Q: The target is an acetyltransferase, or possibly one domain of it, with this sequence: MNNDIDFGDLSKEHWIESLSDGTPVLIRPLREPDRERDHEFVGHVSYELRRFRFLAGFSGEASSFFERLMNVDYHHRMAYVALMHDGGQLCEIGESRYAAVPGSKNCECAVAVSEPWQRKGLGRLLMNHLIIAARSNGYERMISRDLSNNYGMHRLAKALGFSSHYLAGDVTEIIHELDLHG

The starting design is a 73-residue minibinder: MSELKKRHNRIMKALSKFDLNDDEKDIIIFAALVYQKIKDSGTDDEDDPDYKGLVKLLKTLEVIIKEKEEEAQ

Computed backbone of the complex, before any changes:
Amino acid sequence: MNNDIDFGDLSKEHWIESLSDGTPVLIRPLREPDRERDHEFVGHVSYELRRFRFLAGFSGEASSFFERLMNVDYHHRMAYVALMHDGGQLCEIGESRYAAVPGSKNCECAVAVSEPWQRKGLGRLLMNHLIIAARSNGYERMISRDLSNNYGMHRLAKALGFSSHYLAGDVTEIIHELDLHG
Amino acid sequence: MSELKKRHNRIMKALSKFDLNDDEKDIIIFAALVYQKIKDSGTDDEDDPDYKGLVKLLKTLEVIIKEKEEEAQ
């Protein structure tokens, strides 16, 4: 009988994933009710914040920054959050994003994992969901532009099958590319 | 497993009576998905991280139910 809470097709938008230490996390698309939780998370991932600002098209105005982070349409701008619970409250511990490159079938991506939760496989899980979404939305290539000394992203990109190269004439940045058609 | 199943089902039924905010709904979704994962794996190991996680989620939901019942008077 339909008097109980109807969870319907929750598996379409929600995934329970396990970190390498067995910790369960909920991964799903970012939604408007996440606003304060996402604000708190982003405030603690200071290095990756520059990349999130770039993808969100942030102009540097404080009020526009958080509005732009929440400005996802699940097609041209996509975001996945990873949630765990602590004492009955959901906490965001990771996030992946892409934004379409105008005039192309490319998208640019970024991923951030809260420091206590790093090196447990969460970055790979978040990127896998993002890659599936980008492929499903018709993008042909996913690009990450990172500083050459971001060795964590380099290792993750390699594990995910990205190929990597320096910008012509610029060894301070590395480009990771993934062909989404295979 | 039968005690965990009874606890889970009782809690979900009790929650269906209340208006829930978005955070409460996410906790319920998390619990439902972890419960389904445990069912699909067939584990009864109380030391399993999924089992322990579900117990914590259910305790949180029980607190929510108590708070809702006190508000309803």

How does it sit on the target?

A: All structures and outcomes here are computed, and none is tested experimentally. The binder's second helix supplies most of the interface. Its Phe30 lies across a strand surface that includes target Ile16, Leu26 and Leu90, while its Asp23 and Asp26 form salt bridges with target Arg37 and Arg28, respectively. The third helix reaches target Gly22, His85 and Gly88.

Q: What do p.Ser16Trp and p.Pro49Asp do to the binder?

A: Together they are predicted to be deleterious. Binder Ser16 originally grazes target Asn3, and binder Pro49 rests on target Gly22. The mutant has no reliable placement, so its contacts cannot tell us which mutation is responsible.

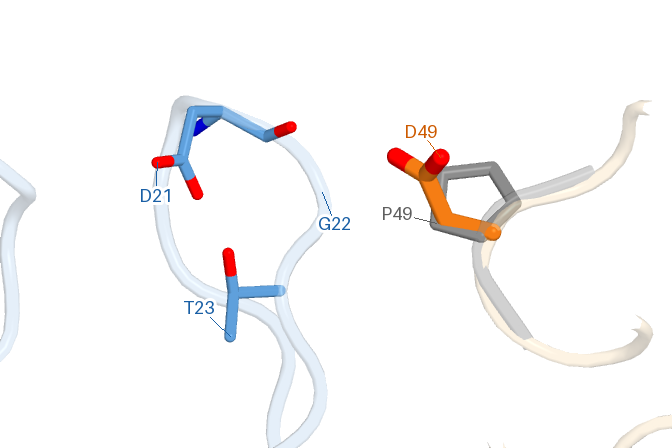
The p.Pro49Asp mutation is overlaid on the earlier pose, with the old side chain gray, the new one orange, and target Asp21, Gly22 and Thr23 blue. Dashes in these pictures mark polar contacts in a single prediction; some don't hold up in repeat predictions, and the text doesn't count them.

Q: How about p.Ile28Met with p.Lys37Phe?

A: Predicted affinity is lower than for the starting design. There, binder Ile28 touches target Ile5, and binder Lys37 hydrogen-bonds to target Ser18. A phenylalanine side chain cannot make that bond, but the mutant's position is uncertain and neither mutation is isolated.

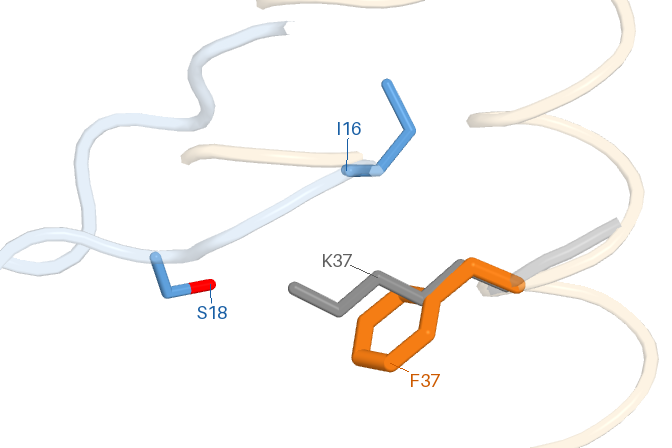
The p.Lys37Phe mutation is overlaid on the earlier pose beside target Ile16 and Ser18.

Q: And p.Leu57Asp, in the third helix?

A: It is predicted to be strongly beneficial and becomes the best design so far. Binder Leu57 leans on target His85, whereas aspartate hydrogen-bonds to it. Binder Ile27 also gains contact with target His85 and Gly88, and binder Phe30 trades target Met84 for His85. A polar partner may suit this histidine, though the surrounding repacking could contribute.

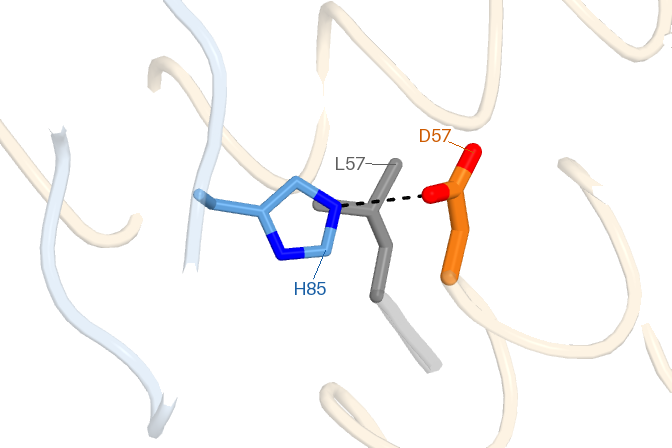
The p.Leu57Asp mutation is shown with target His85.

Q: With binder Asp57 carried forward, what comes of p.Asp23His plus p.Ile27Tyr?

A: The pair is predicted to destabilize the complex greatly. Beforehand, binder Asp23 pairs with target Arg37 and touches Leu90, while binder Ile27 fits against target His85 and Gly88. Losing the charge or adding a bulky ring could each hurt, but no dependable arrangement emerges to check.

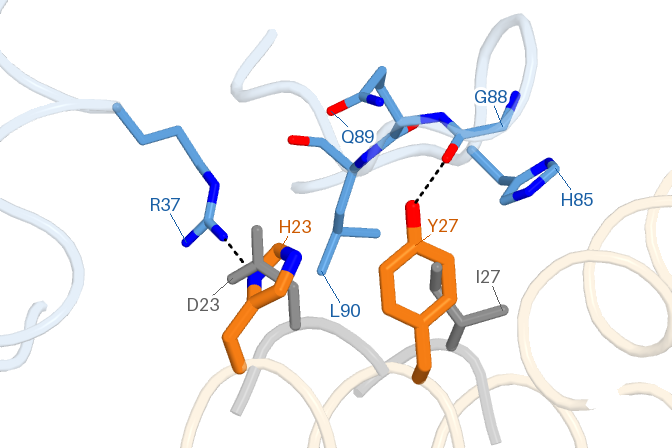
The p.Asp23His and p.Ile27Tyr mutations appear with target Arg37, His85, Gly88 and Leu90.

Q: What about p.Leu33Phe?

A: Predicted affinity is far lower. Binder Leu33, in the second helix, contacts target His14 and Ile16; phenylalanine meets Ile16 and Pro24 instead, and the binder shifts. Despite gains elsewhere, including a salt bridge to target Asp86, binder Val34 loses its packing and binder Lys37 its hydrogen bond. The ring probably needs more room than the original fit allows.

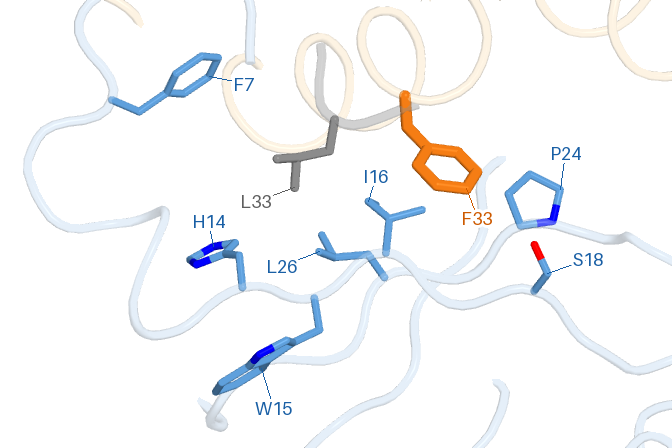
The p.Leu33Phe mutation is shown among target residues including His14, Ile16 and Pro24.

Q: How does p.Ile27Tyr fare alongside p.Thr43Ile?

A: This mutant is predicted to be severely damaging, and it cannot be placed with confidence. Binder Thr43 is a loop residue with no lasting target contact. Suspicion therefore falls on replacing binder Ile27 beside target His85 and Gly88, though a loop effect remains possible.

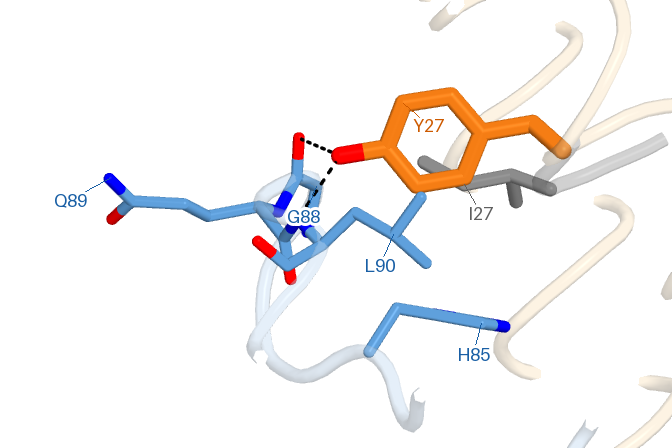
The p.Ile27Tyr mutation is shown with target His85, Gly88, Gln89 and Leu90.

Q: And p.Ile27Tyr with p.Asp50Phe?

A: Predicted affinity falls far below that of the best design so far. Binder Asp50, in the third helix, only skims target Ser18, Gly22 and Pro24, and the mutant's binding mode is unresolved. The recurring tyrosine is a plausible cause, although it never appears alone.

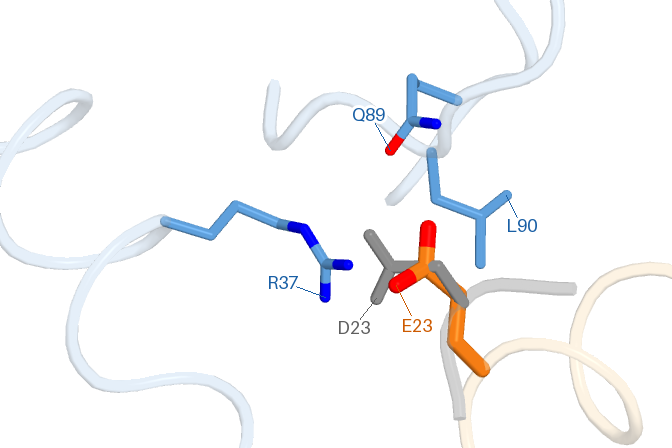
The p.Asp23Glu mutation is shown with target Arg37, Gln89 and Leu90.

Q: What happens with p.Asp23Glu alone?

A: It is predicted to be strongly deleterious. Glutamate keeps the charge that binder Asp23 offers target Arg37 but adds a methylene group, and the model settles on no clear pose. That suggests side-chain length matters here as well as charge.

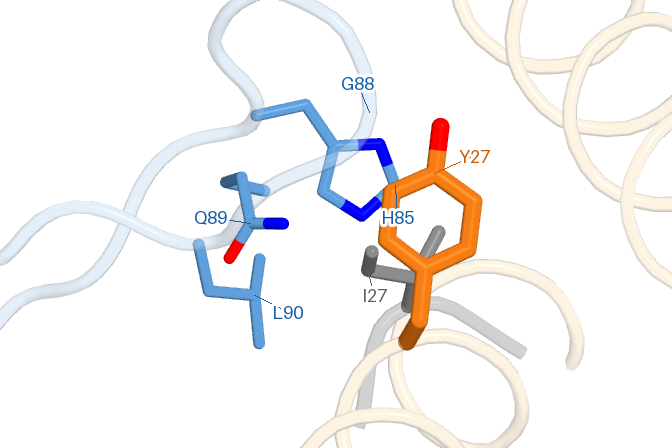
Target His85, Gly88, Gln89 and Leu90 are drawn around p.Ile27Tyr.

Q: What is the effect of p.Ile27Arg with p.Ile28Leu?

A: They are predicted to destabilize the complex severely, leaving its geometry uncertain. Binder Ile28 has no persistent contact in the best design so far. The likelier problem is a long, charged arginine replacing the compact isoleucine against target His85 and Gly88.

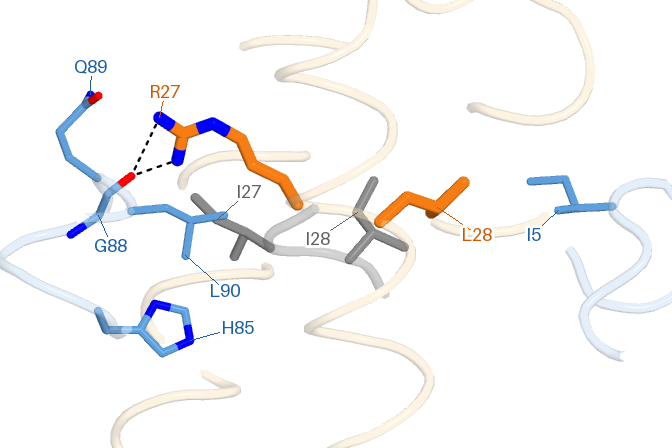
The p.Ile27Arg and p.Ile28Leu mutations appear with target Ile5, His85, Gly88 and Leu90.

Q: And p.Asp22Glu with p.Ala32Pro?

A: Predicted affinity is much lower. Binder Glu22 keeps the contact with target Pro33 and adds a salt bridge to target Arg31. However, proline loses alanine's contact with target Phe7, the binder moves, and its Leu33 and Val34 lose packing. Proline lacks a backbone amide hydrogen, so it may distort the second helix enough to outweigh the new bridge.

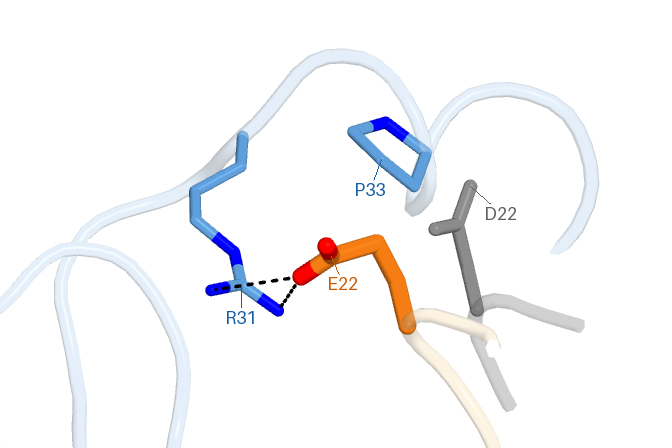
The p.Asp22Glu mutation is shown with target Arg31 and Pro33.

Q: What about p.Ser16Lys with p.Asp50Phe?

A: This pair is predicted to be advantageous, and both join Asp57 in the best design so far. In the first helix, binder Lys16 reaches target Asp4, where serine has no steady partner. Binder Phe50 replaces a glancing contact with packing against target Ile16, Ser18 and Pro24. Binder Lys37 gives up its bond to target Ser18 and rests on Ile16. Covering this partly nonpolar patch plausibly helps, as might a positive charge near an aspartate, but their shares cannot be separated.

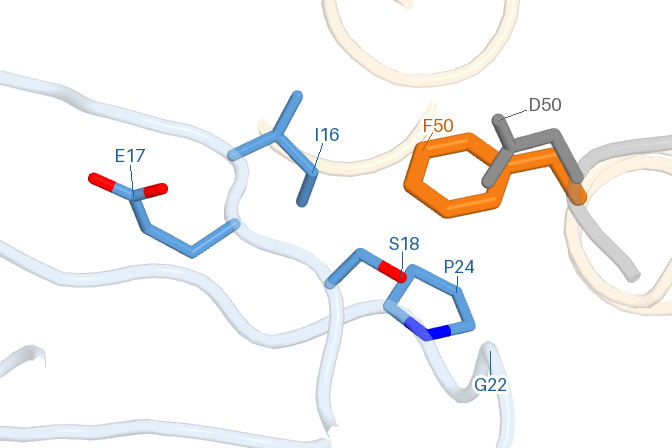
The p.Asp50Phe mutation is shown with target Ile16, Ser18, Gly22 and Pro24.

Q: How does that design respond to p.Leu20Asn?

A: The mutation is predicted to be highly damaging. Neither residue at this binder loop position holds a target contact, and binder Ile27 even gains one with target Leu90. The contacts do not explain the result.

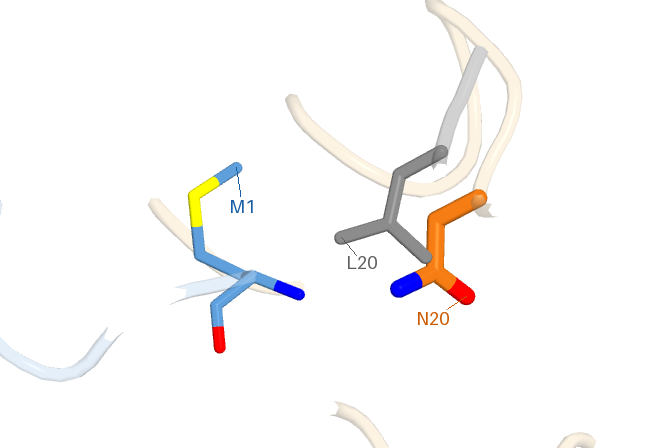
The p.Leu20Asn mutation is shown with target Met1.

Q: And p.Ile27Asp by itself?

A: Predicted affinity is far lower, with no trustworthy pose. This mutant isolates binder position 27, suggesting that a short, charged side chain cannot replace isoleucine's nonpolar packing against target His85 and Gly88.

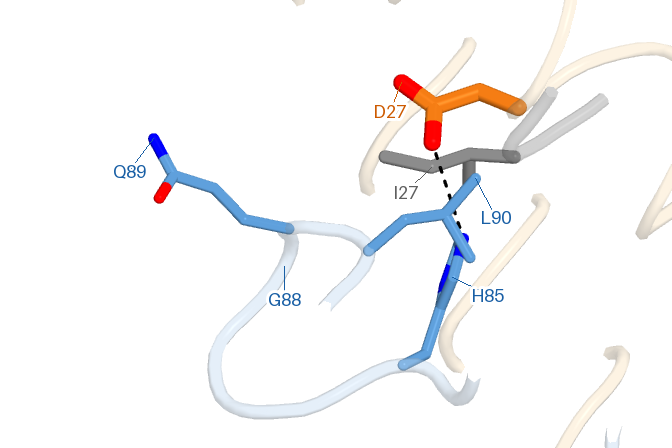
The p.Ile27Asp mutation appears beside target His85, Gly88, Gln89 and Leu90.

Q: What do p.Asp22Ser and p.Ile27Trp do together?

A: They are predicted to be strongly deleterious. They alter the binder residues facing target Pro33 and the His85 region, and the resulting placement is unclear. Tryptophan may be too bulky, as tyrosine may be, but the serine could also contribute.

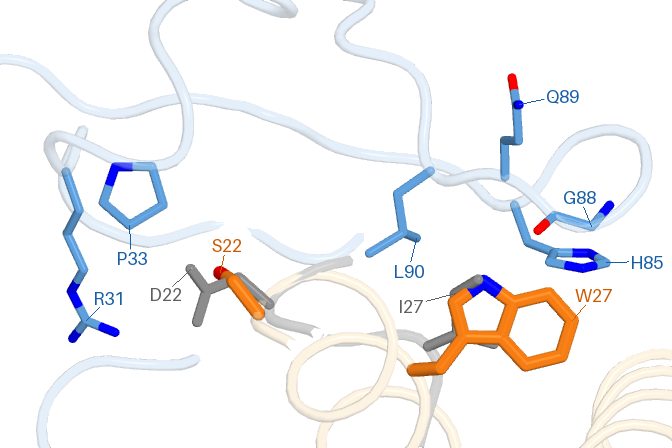
The p.Asp22Ser and p.Ile27Trp mutations appear with target Arg31, Pro33, His85, Gly88 and Leu90.

Q: How about p.Lys56Ser with p.Asp57Leu?

A: The combination is predicted to stabilize the complex, and both mutations are kept. Binder Lys56 hydrogen-bonds to the backbone of target His85; serine also bonds to that residue, while the restored Leu57 packs against it without aspartate's hydrogen bond. Binder Ile27 moves from target His85 and Gly88 to Leu90, which binder Asp23 releases, and binder Phe30 gains target Met84 and Leu90. Serine may take over the polar role, which would explain why leucine now suits position 57, but neither mutation is isolated in this setting.

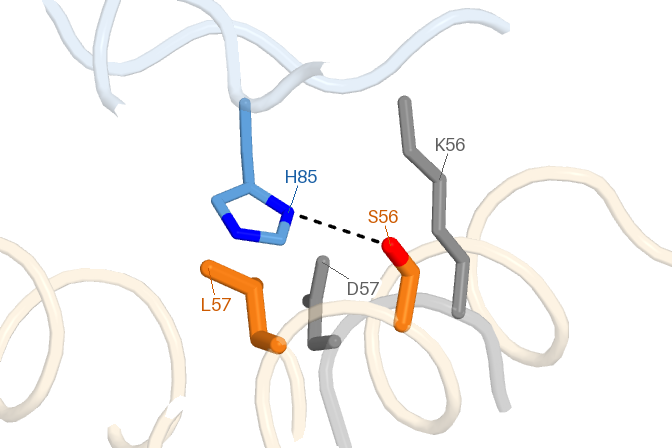
The p.Lys56Ser and p.Asp57Leu mutations are shown with target His85.

Q: Which design is best overall?

A: That last mutant, whose predicted affinity is far higher than the starting design's: MSELKKRHNRIMKALKKFDLNDDEKDIIIFAALVYQKIKDSGTDDEDDPFYKGLVSLLKTLEVIIKEKEEEAQ

It carries p.Ser16Lys, p.Asp50Phe and p.Lys56Ser, with position 57 back to leucine, and its interface is modeled with confidence.

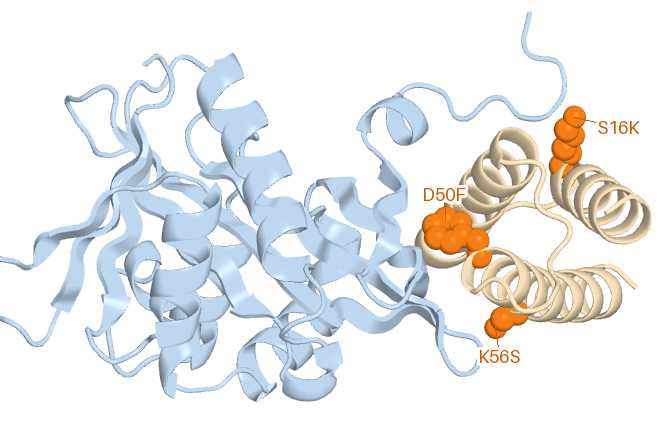
The whole final complex shows the target in pale blue and the binder in pale orange, with side chains that differ from the start as orange spheres.

Q: What does this target want from a binder?

A: The predictions favor a nonpolar helix face, with binder Phe30 on the target's strands, flanked by binder Ile27, Ile29, Ala32, Leu33 and Val34. Acidic binder residues meet the target's arginines, with aspartate preferred over glutamate at 23. Target His85 appears to suit a short hydrogen-bonding partner at binder position 56 or 57, with packing alongside. Binder Phe50, over target Ile16 and Pro24, is favored together with binder Lys16.

On the binder, the predictions argue against aspartate at 27, phenylalanine at 33 and asparagine at 20. Less directly, because the evidence comes from paired mutations, they also discourage arginine or large rings at 27 and proline at 32.